Client: The target is a DUF86 domain-containing protein: MKSRLGDKVRLLHIKEAIIEVLSYVDGVNFEAFEANSMIYNASIRQLEVIGEASNRLSEELRKQYPNIPWRQIVGLRNMLIHEYFGVDINIVWDVIRNELPPLLITINEMIDLLEEE

The starting nanobody is: QVQLQESGGGLVQPGSSLRLSCAASGFTFSKFAMHWVRQAPGKGPEWVSIISSNNKYINYATSVKGRFSISRDNPSKTLYLQMNSLRPEDSAVYYCARDGLFAPFSDKKSAEAYRGQGTQVTVSS

The predicted pose of the binder on its target:
Amino acid sequence: MKSRLGDKVRLLHIKEAIIEVLSYVDGVNFEAFEANSMIYNASIRQLEVIGEASNRLSEELRKQYPNIPWRQIVGLRNMLIHEYFGVDINIVWDVIRNELPPLLITINEMIDLLEEE
Amino acid sequence: QVQLQESGGGLVQPGSSLRLSCAASGFTFSKFAMHWVRQAPGKGPEWVSIISSNNKYINYATSVKGRFSISRDNPSKTLYLQMNSLRPEDSAVYYCARDGLFAPFSDKKSAEAYRGQGTQVTVSS
């Protein structure tokens, strides 16, 4: 379960969730995003997947990438899930536009390195 | 301690080019993905580009794709951003960053600790 093989599965889940969210907002500006509850709710669901999969990565793997803000990534999931009524759509949009695209690059690099083992 | 120092900004006209540089020290540069971020007055930070530690993976914000080019030289510990076809909306302070902007709610001050002081780019006609 916490093996190196389990880490690769979790990284692939993270990658797929990021790609899915980016596809949801392709060609969508913030006003359209805020107005479309199907888009932002689907996006929130995928952010939860990213946080949960990140939480289940081995400590060994996370120590190899200390520059990745694992606590903040997992904490985003907890904020979205444990939030009282209402989600801050601005935070969701900011994560999608500013954090997910660069995170995808880092996830791809991590998968490549695991495959070389 | 991580130190990053940006340079190469300036006042230019639309359509011009600029090349930004970022000198890095205090960490093993070749082991980290590097980012460019920018911040216009009265706006939050905007991610611009990332390059992986080994140059294999590169990505850009949609607003700059096709106009900007990120590169790095690991031996000299230097990150670059070539900015072509500059527009007034590209005006901002540009920062290089080791760990990006991933601190969306409770830890933005930690994210700021891993970027430089910035270099001003102003594009006006």

Consultant: All structures and binding changes here are computed, not measured.

Client: Numbering sequentially along each chain, the first variant has p.Ser52Arg and p.Asn59Ser in the binder's CDR2. Ser52 grazes target Ile105 and Glu109, and Asn59 rests on Ile105. Do these substitutions strengthen the binder's hold?

Consultant: No, predicted binding gets much weaker, and no reliable pose emerges. Arginine may crowd the target helix, while serine may cover less of Ile105. The starting design remains the reference, our best so far.

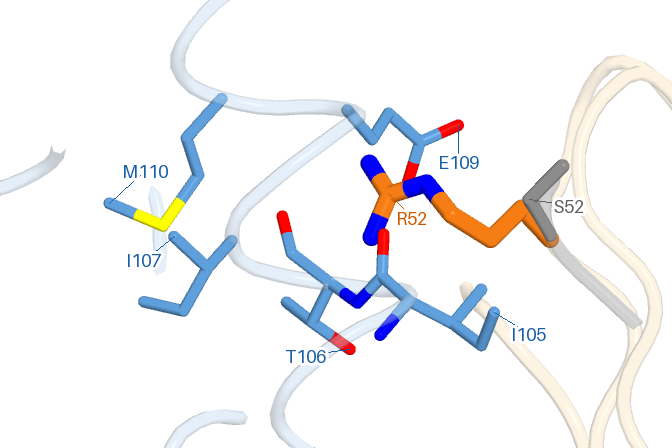
Substitution p.Ser52Arg near target Ile105 and Glu109, with the old side chain gray, the new one orange and target residues blue. The close-ups each come from a single predicted structure, whose polar contacts are dashed; only those that persist from model to model count as bonds in the text.

Client: Take p.Tyr57Lys with p.Ala103His. Tyr57 lies against target Ile105, Asn108, Glu109 and Asp112, hydrogen-bonding to the last, while Ala103 brushes target Glu99. Is this a poorer binder than the reference?

Consultant: Yes, a poorer one in the prediction, with uncertain placement. Lysine suits the nearby acids in charge, but probably cannot replace the ring's broad packing.

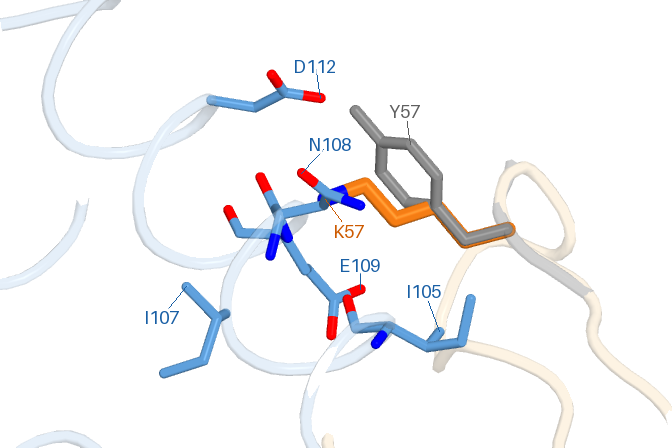
Substitution p.Tyr57Lys beside target Ile105, Asn108, Glu109 and Asp112.

Client: In p.Asn59Tyr with p.Asp99Glu, the original residues contact target Ile105 and Asn67, respectively. Better, worse or tie?

Consultant: Worse, as modelled. The new contacts are unresolved. Both side chains grow, which might disturb the fit, but neither can be blamed alone.

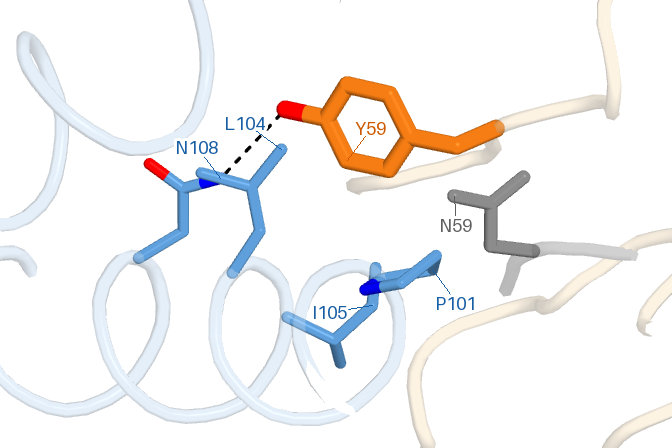
Substitution p.Asn59Tyr near target Pro101 and Ile105.

Client: Binder Ile50 sits against target Pro102 and Ile105, and binder Phe105, in CDR3, against target Met79 and Ile91. Do p.Ile50Leu and p.Phe105Val tighten the hold?

Consultant: No, computed binding falls sharply, leaving no dependable pose. Valine probably cannot reach as far across the hydrophobic patch, and leucine branches differently from isoleucine.

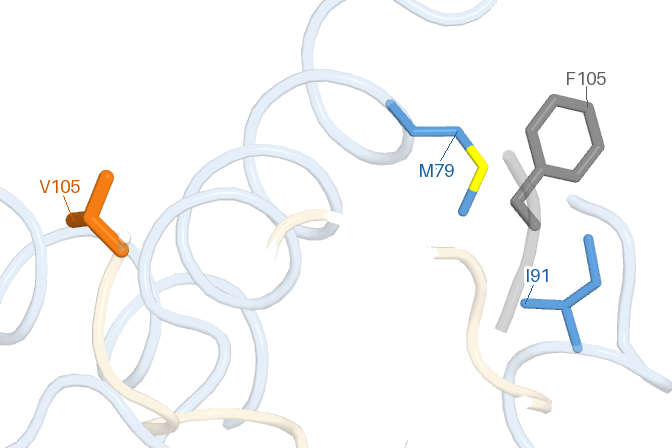
Substitution p.Phe105Val with target Met79 and Ile91.

Client: Suppose p.Ile50Leu comes with p.Phe105Tyr, at those same hydrophobic contacts. Is that a poorer binder?

Consultant: Yes, it is predicted to be far poorer, and its position is unclear. The added hydroxyl may suit the nonpolar patch badly, though Leu50 could account for both results.

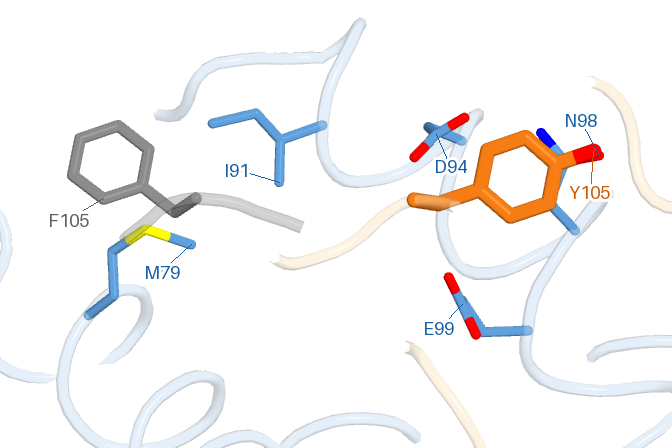
Substitution p.Phe105Tyr near target Met79, Ile91 and Asp94.

Client: How would you tag p.Phe32Tyr with p.Gly100Pro? Phe32, in CDR1, touches Asn67 in a target loop, while Gly100, in CDR3, has no lasting target contact.

Consultant: Far worse by prediction, without a trustworthy pose. Proline restricts the backbone and may bend CDR3 out of shape, although the tyrosine could also contribute.

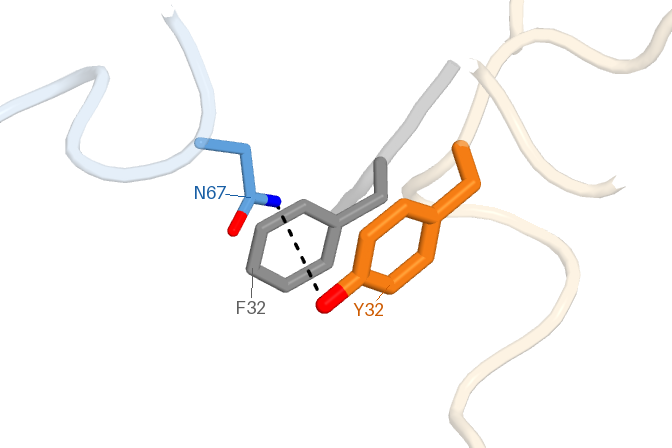
Substitution p.Phe32Tyr beside target Asn67.

Client: Consider p.Phe32Gln and p.Asn54Tyr. Phe32 again meets target Asn67, and Asn54, in CDR2, only skims target Glu109. Does binding strengthen?

Consultant: No, it is expected to weaken. The bound arrangement is uncertain, so lost aromatic packing and excess bulk in CDR2 are only possibilities.

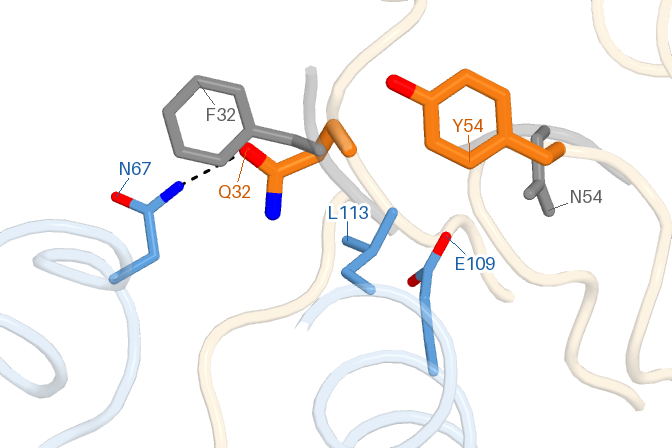
Substitutions p.Phe32Gln and p.Asn54Tyr with target Asn67, Glu109 and Leu113.

Client: Binder Ser52 lightly touches target Ile105 and Glu109, and binder Lys56 forms a salt bridge with target Asp112. Is the variant with p.Ser52Tyr and p.Lys56Gly poorer than the reference?

Consultant: Yes, much poorer in the model, which cannot place it reliably. Glycine cannot make the salt bridge, and tyrosine is probably too large so near the helix.

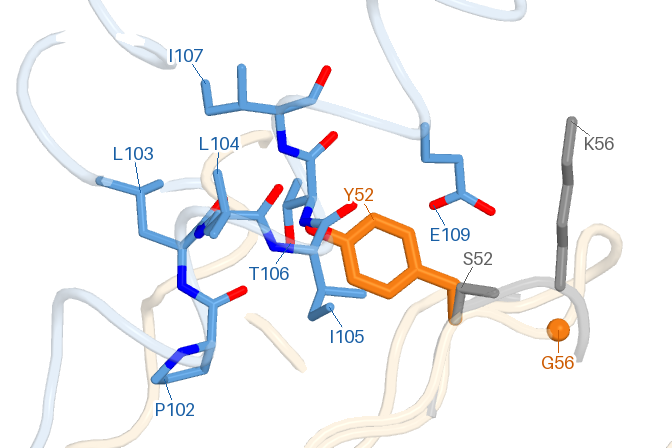
Substitutions p.Ser52Tyr and p.Lys56Gly with target Ile105, Thr106 and Glu109.

Client: Tag p.Ile50Met with p.Leu101Val. Ile50 contacts target Pro102 and Ile105, and Leu101, in CDR3, leans on target Asn98.

Consultant: Far worse, as computed, with no clear pose. Both replacements are hydrophobic, which suggests that shape also matters at one or both positions.

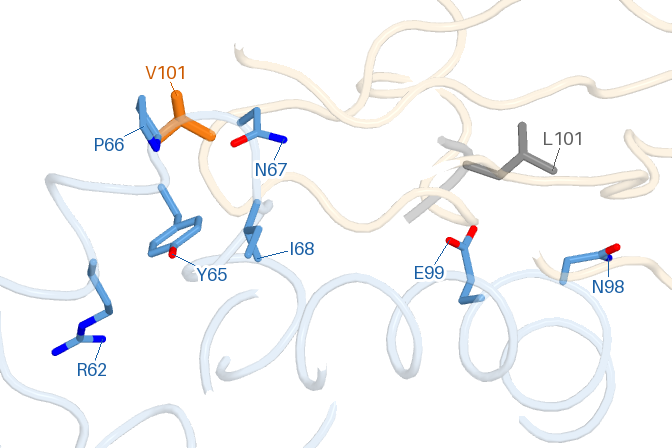
Substitution p.Leu101Val near target Asn67, Asn98 and Glu99.

Client: What about p.Ser106Arg and p.Tyr114Ala? Neither original CDR3 residue touches the target consistently. Do they strengthen the hold?

Consultant: Yes, predicted binding strengthens, and this variant becomes the reference. Arg106 just reaches target Asn67 and Pro69, while Ala114 makes no regular contact. Arginine's length may help, but such light contacts explain little.

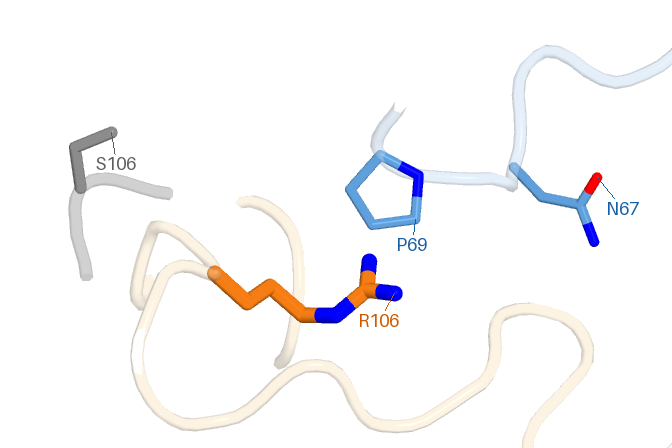
Substitution p.Ser106Arg with target Asn67 and Pro69.

Client: Onto that reference go p.Ile50Phe and p.Ser52Asn. Ile50 rests on target Pro102 and Ile105, and Ser52 brushes target Ile105 and Glu109. Is this a poorer binder?

Consultant: Yes, far poorer by prediction, and its contacts cannot be assigned. Both substitutions add bulk, which could push CDR2 away from the helix.

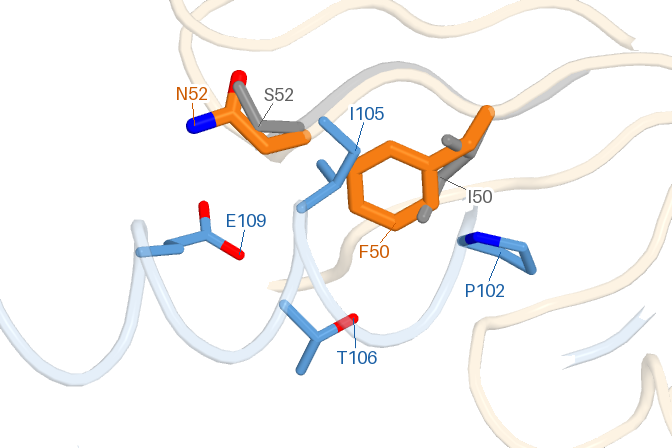
Substitutions p.Ile50Phe and p.Ser52Asn near target Pro102, Ile105 and Glu109.

Client: With p.Lys56Trp and p.Asn59Trp, tryptophans replace the residues that pair with target Asp112 and lie against target Ile105. Better, worse or tie?

Consultant: Far worse in the model, with no convincing placement. The charge pairing is no longer possible, and the large rings may be hard to accommodate.

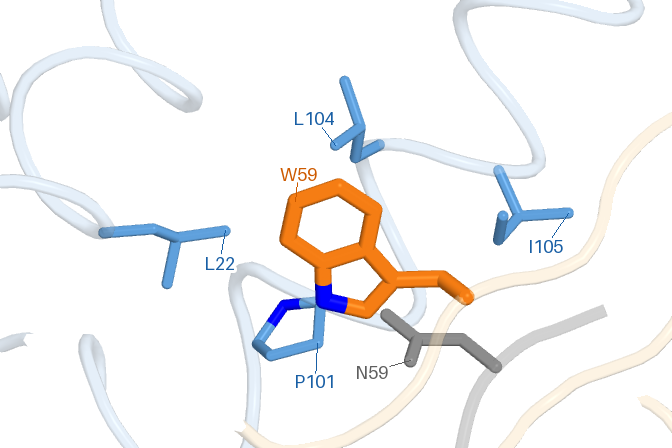
Substitution p.Asn59Trp near target Pro101, Leu104 and Ile105.

Client: Now p.Ser52Tyr joins p.Tyr57Ser. Ser52 skims the target helix, while Tyr57 spans its Ile105, Asn108, Glu109 and Asp112. Does the binder hold on more firmly?

Consultant: No, computed binding is much weaker and the pose is unsettled. Serine probably gives up the ring's packing and hydrogen bond, and a tyrosine at binder position 52 does not appear to compensate.

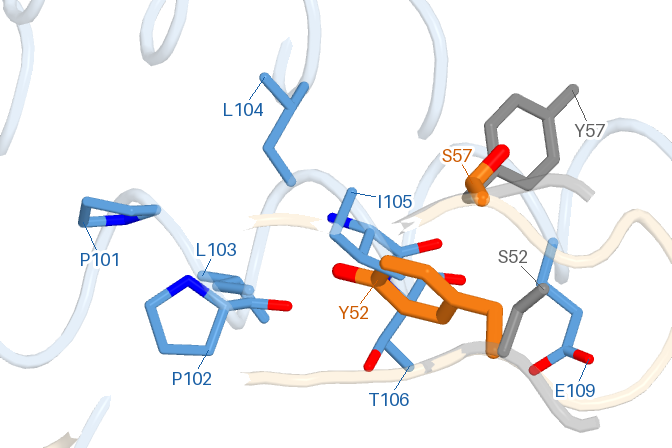
Substitutions p.Ser52Tyr and p.Tyr57Ser with target Ile105, Thr106 and Glu109.

Client: In CDR3, Gly100 and Ala111 both lack persistent target contacts. Do p.Gly100Leu and p.Ala111Leu make a poorer binder?

Consultant: No, a better one is predicted, and both carry forward into the reference. Neither leucine steadily touches the target, but binder Leu101 gains packing against target Pro69, Pro102 and Leu103, while binder Phe32 loses target Asn67. The benefit may be indirect, through a reshaped loop. Position 100 thus seems able to accept more than glycine.

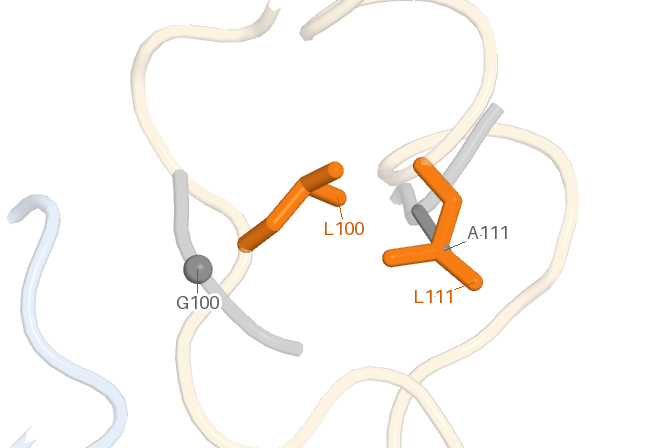
Substitutions p.Gly100Leu and p.Ala111Leu, with no target residue near enough to draw.

Client: Which tag fits p.Lys56Asn with p.Asn59Tyr? Lys56 has its salt bridge to target Asp112, and Asn59 touches target Ile105.

Consultant: Worse, as predicted. Tyr59 fits against target Pro101 and Ile105, but Asn56 hardly reaches Asp112. The lost salt bridge may outweigh the added packing, though Tyr59 also appears in an earlier losing variant and may carry its own cost.

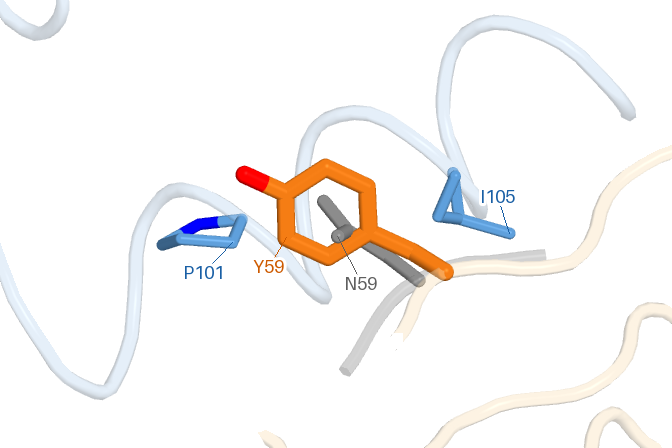
Substitution p.Asn59Tyr beside target Pro101 and Ile105.

Client: Binder Ile50 meets target Pro102 and Ile105, and binder Asp99 meets target Asn67. Do p.Ile50Leu and p.Asp99Glu strengthen binding?

Consultant: No, modelled binding weakens greatly, with no credible pose. Both substitutions keep their chemistry, so branching or length is the likely problem. Every variant containing Leu50 fares badly, though none isolates it.

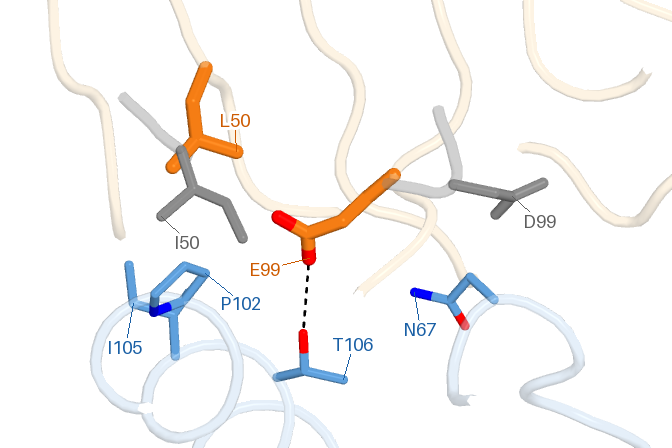
Substitutions p.Ile50Leu and p.Asp99Glu with target Asn67, Pro102 and Ile105.

Client: Next come p.Ile58Gln in CDR2 and p.Ala114Tyr, which restores the starting tyrosine. Ile58 grazes target Ile105, and Ala114 has no regular target contact. Is this variant poorer?

Consultant: No, it is predicted to be far better, and becomes the reference. Gln58 still only grazes Ile105, and Tyr114 makes no lasting contact. Elsewhere, binder Asn59 gains a hydrogen bond to the backbone of target Pro101, and binder Asp107 gains a salt bridge with target Arg71. The loops may settle more favorably, but neither substitution can take sole credit.

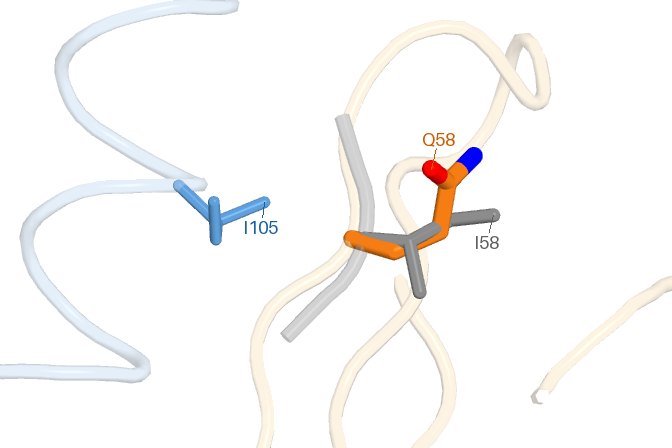
Substitution p.Ile58Gln beside target Ile105.

Client: Tag p.Phe102Glu with p.Asp107Ser, both in CDR3. Phe102 nestles among target Pro69, Ile73, Leu76, Met79, Val95 and Glu99, with a backbone hydrogen bond to Glu99. Asp107 pairs with target Arg71.

Consultant: Far worse in the prediction, and the new contacts are unknown. A negative charge probably suits this largely hydrophobic site poorly, especially beside Glu99, and serine cannot keep the salt bridge.

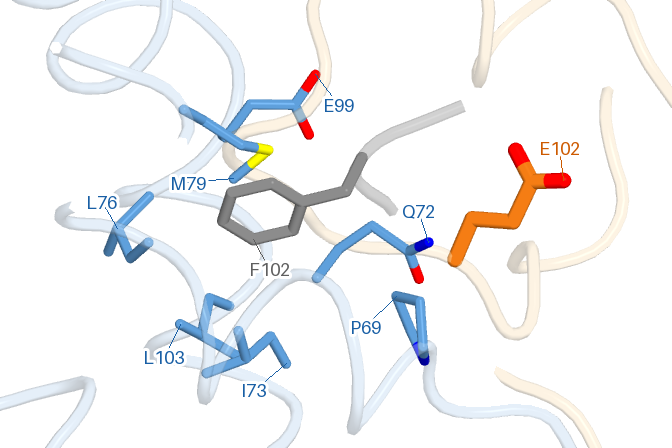
Substitution p.Phe102Glu among target Pro69, Ile73, Leu76, Met79 and Glu99.

Client: Which design ranks highest overall?

Consultant: The one carrying p.Ile58Gln, p.Gly100Leu, p.Ser106Arg and p.Ala111Leu, with Tyr114 restored. It is predicted to bind far better than the start. In its confidently modelled interface, binder Arg106 rests on target Gln72 and binder Leu111 on target Asn67. Its sequence is: QVQLQESGGGLVQPGSSLRLSCAASGFTFSKFAMHWVRQAPGKGPEWVSIISSNNKYQNYATSVKGRFSISRDNPSKTLYLQMNSLRPEDSAVYYCARDLLFAPFRDKKSLEAYRGQGTQVTVSS

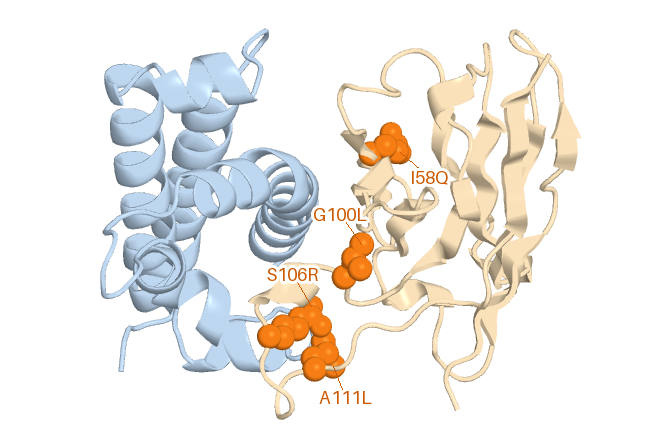
The whole final complex, with the target pale blue, the binder pale orange and side chains differing from the start as orange spheres.

Client: What does this target want from a binder?

Consultant: The predictions favor closely fitted hydrophobic contacts supported by salt bridges. Along the target helix from Pro101 to Asp112, that means binder framework Trp47, branched Ile50 and aromatic Tyr57 for packing. Binder Ser53 and Asn59 supply hydrogen bonds to target Glu109 and Pro101, position 52 stays small, and positive Lys56 faces target Asp112.

In CDR3, they favor Leu101 against target Pro69, Pro102 and Leu103, phenylalanines at 102 and 105 around target Met79 and Val95, and acidic Asp107 opposite target Arg71.

They argue against adding bulk at binder position 52, reshaping Ile50, placing proline at 100, charging 102 or removing either salt bridge, although paired substitutions leave each individual effect an inference. The predicted gains all come from positions that previously had little or no target contact, with the main packing residues kept intact.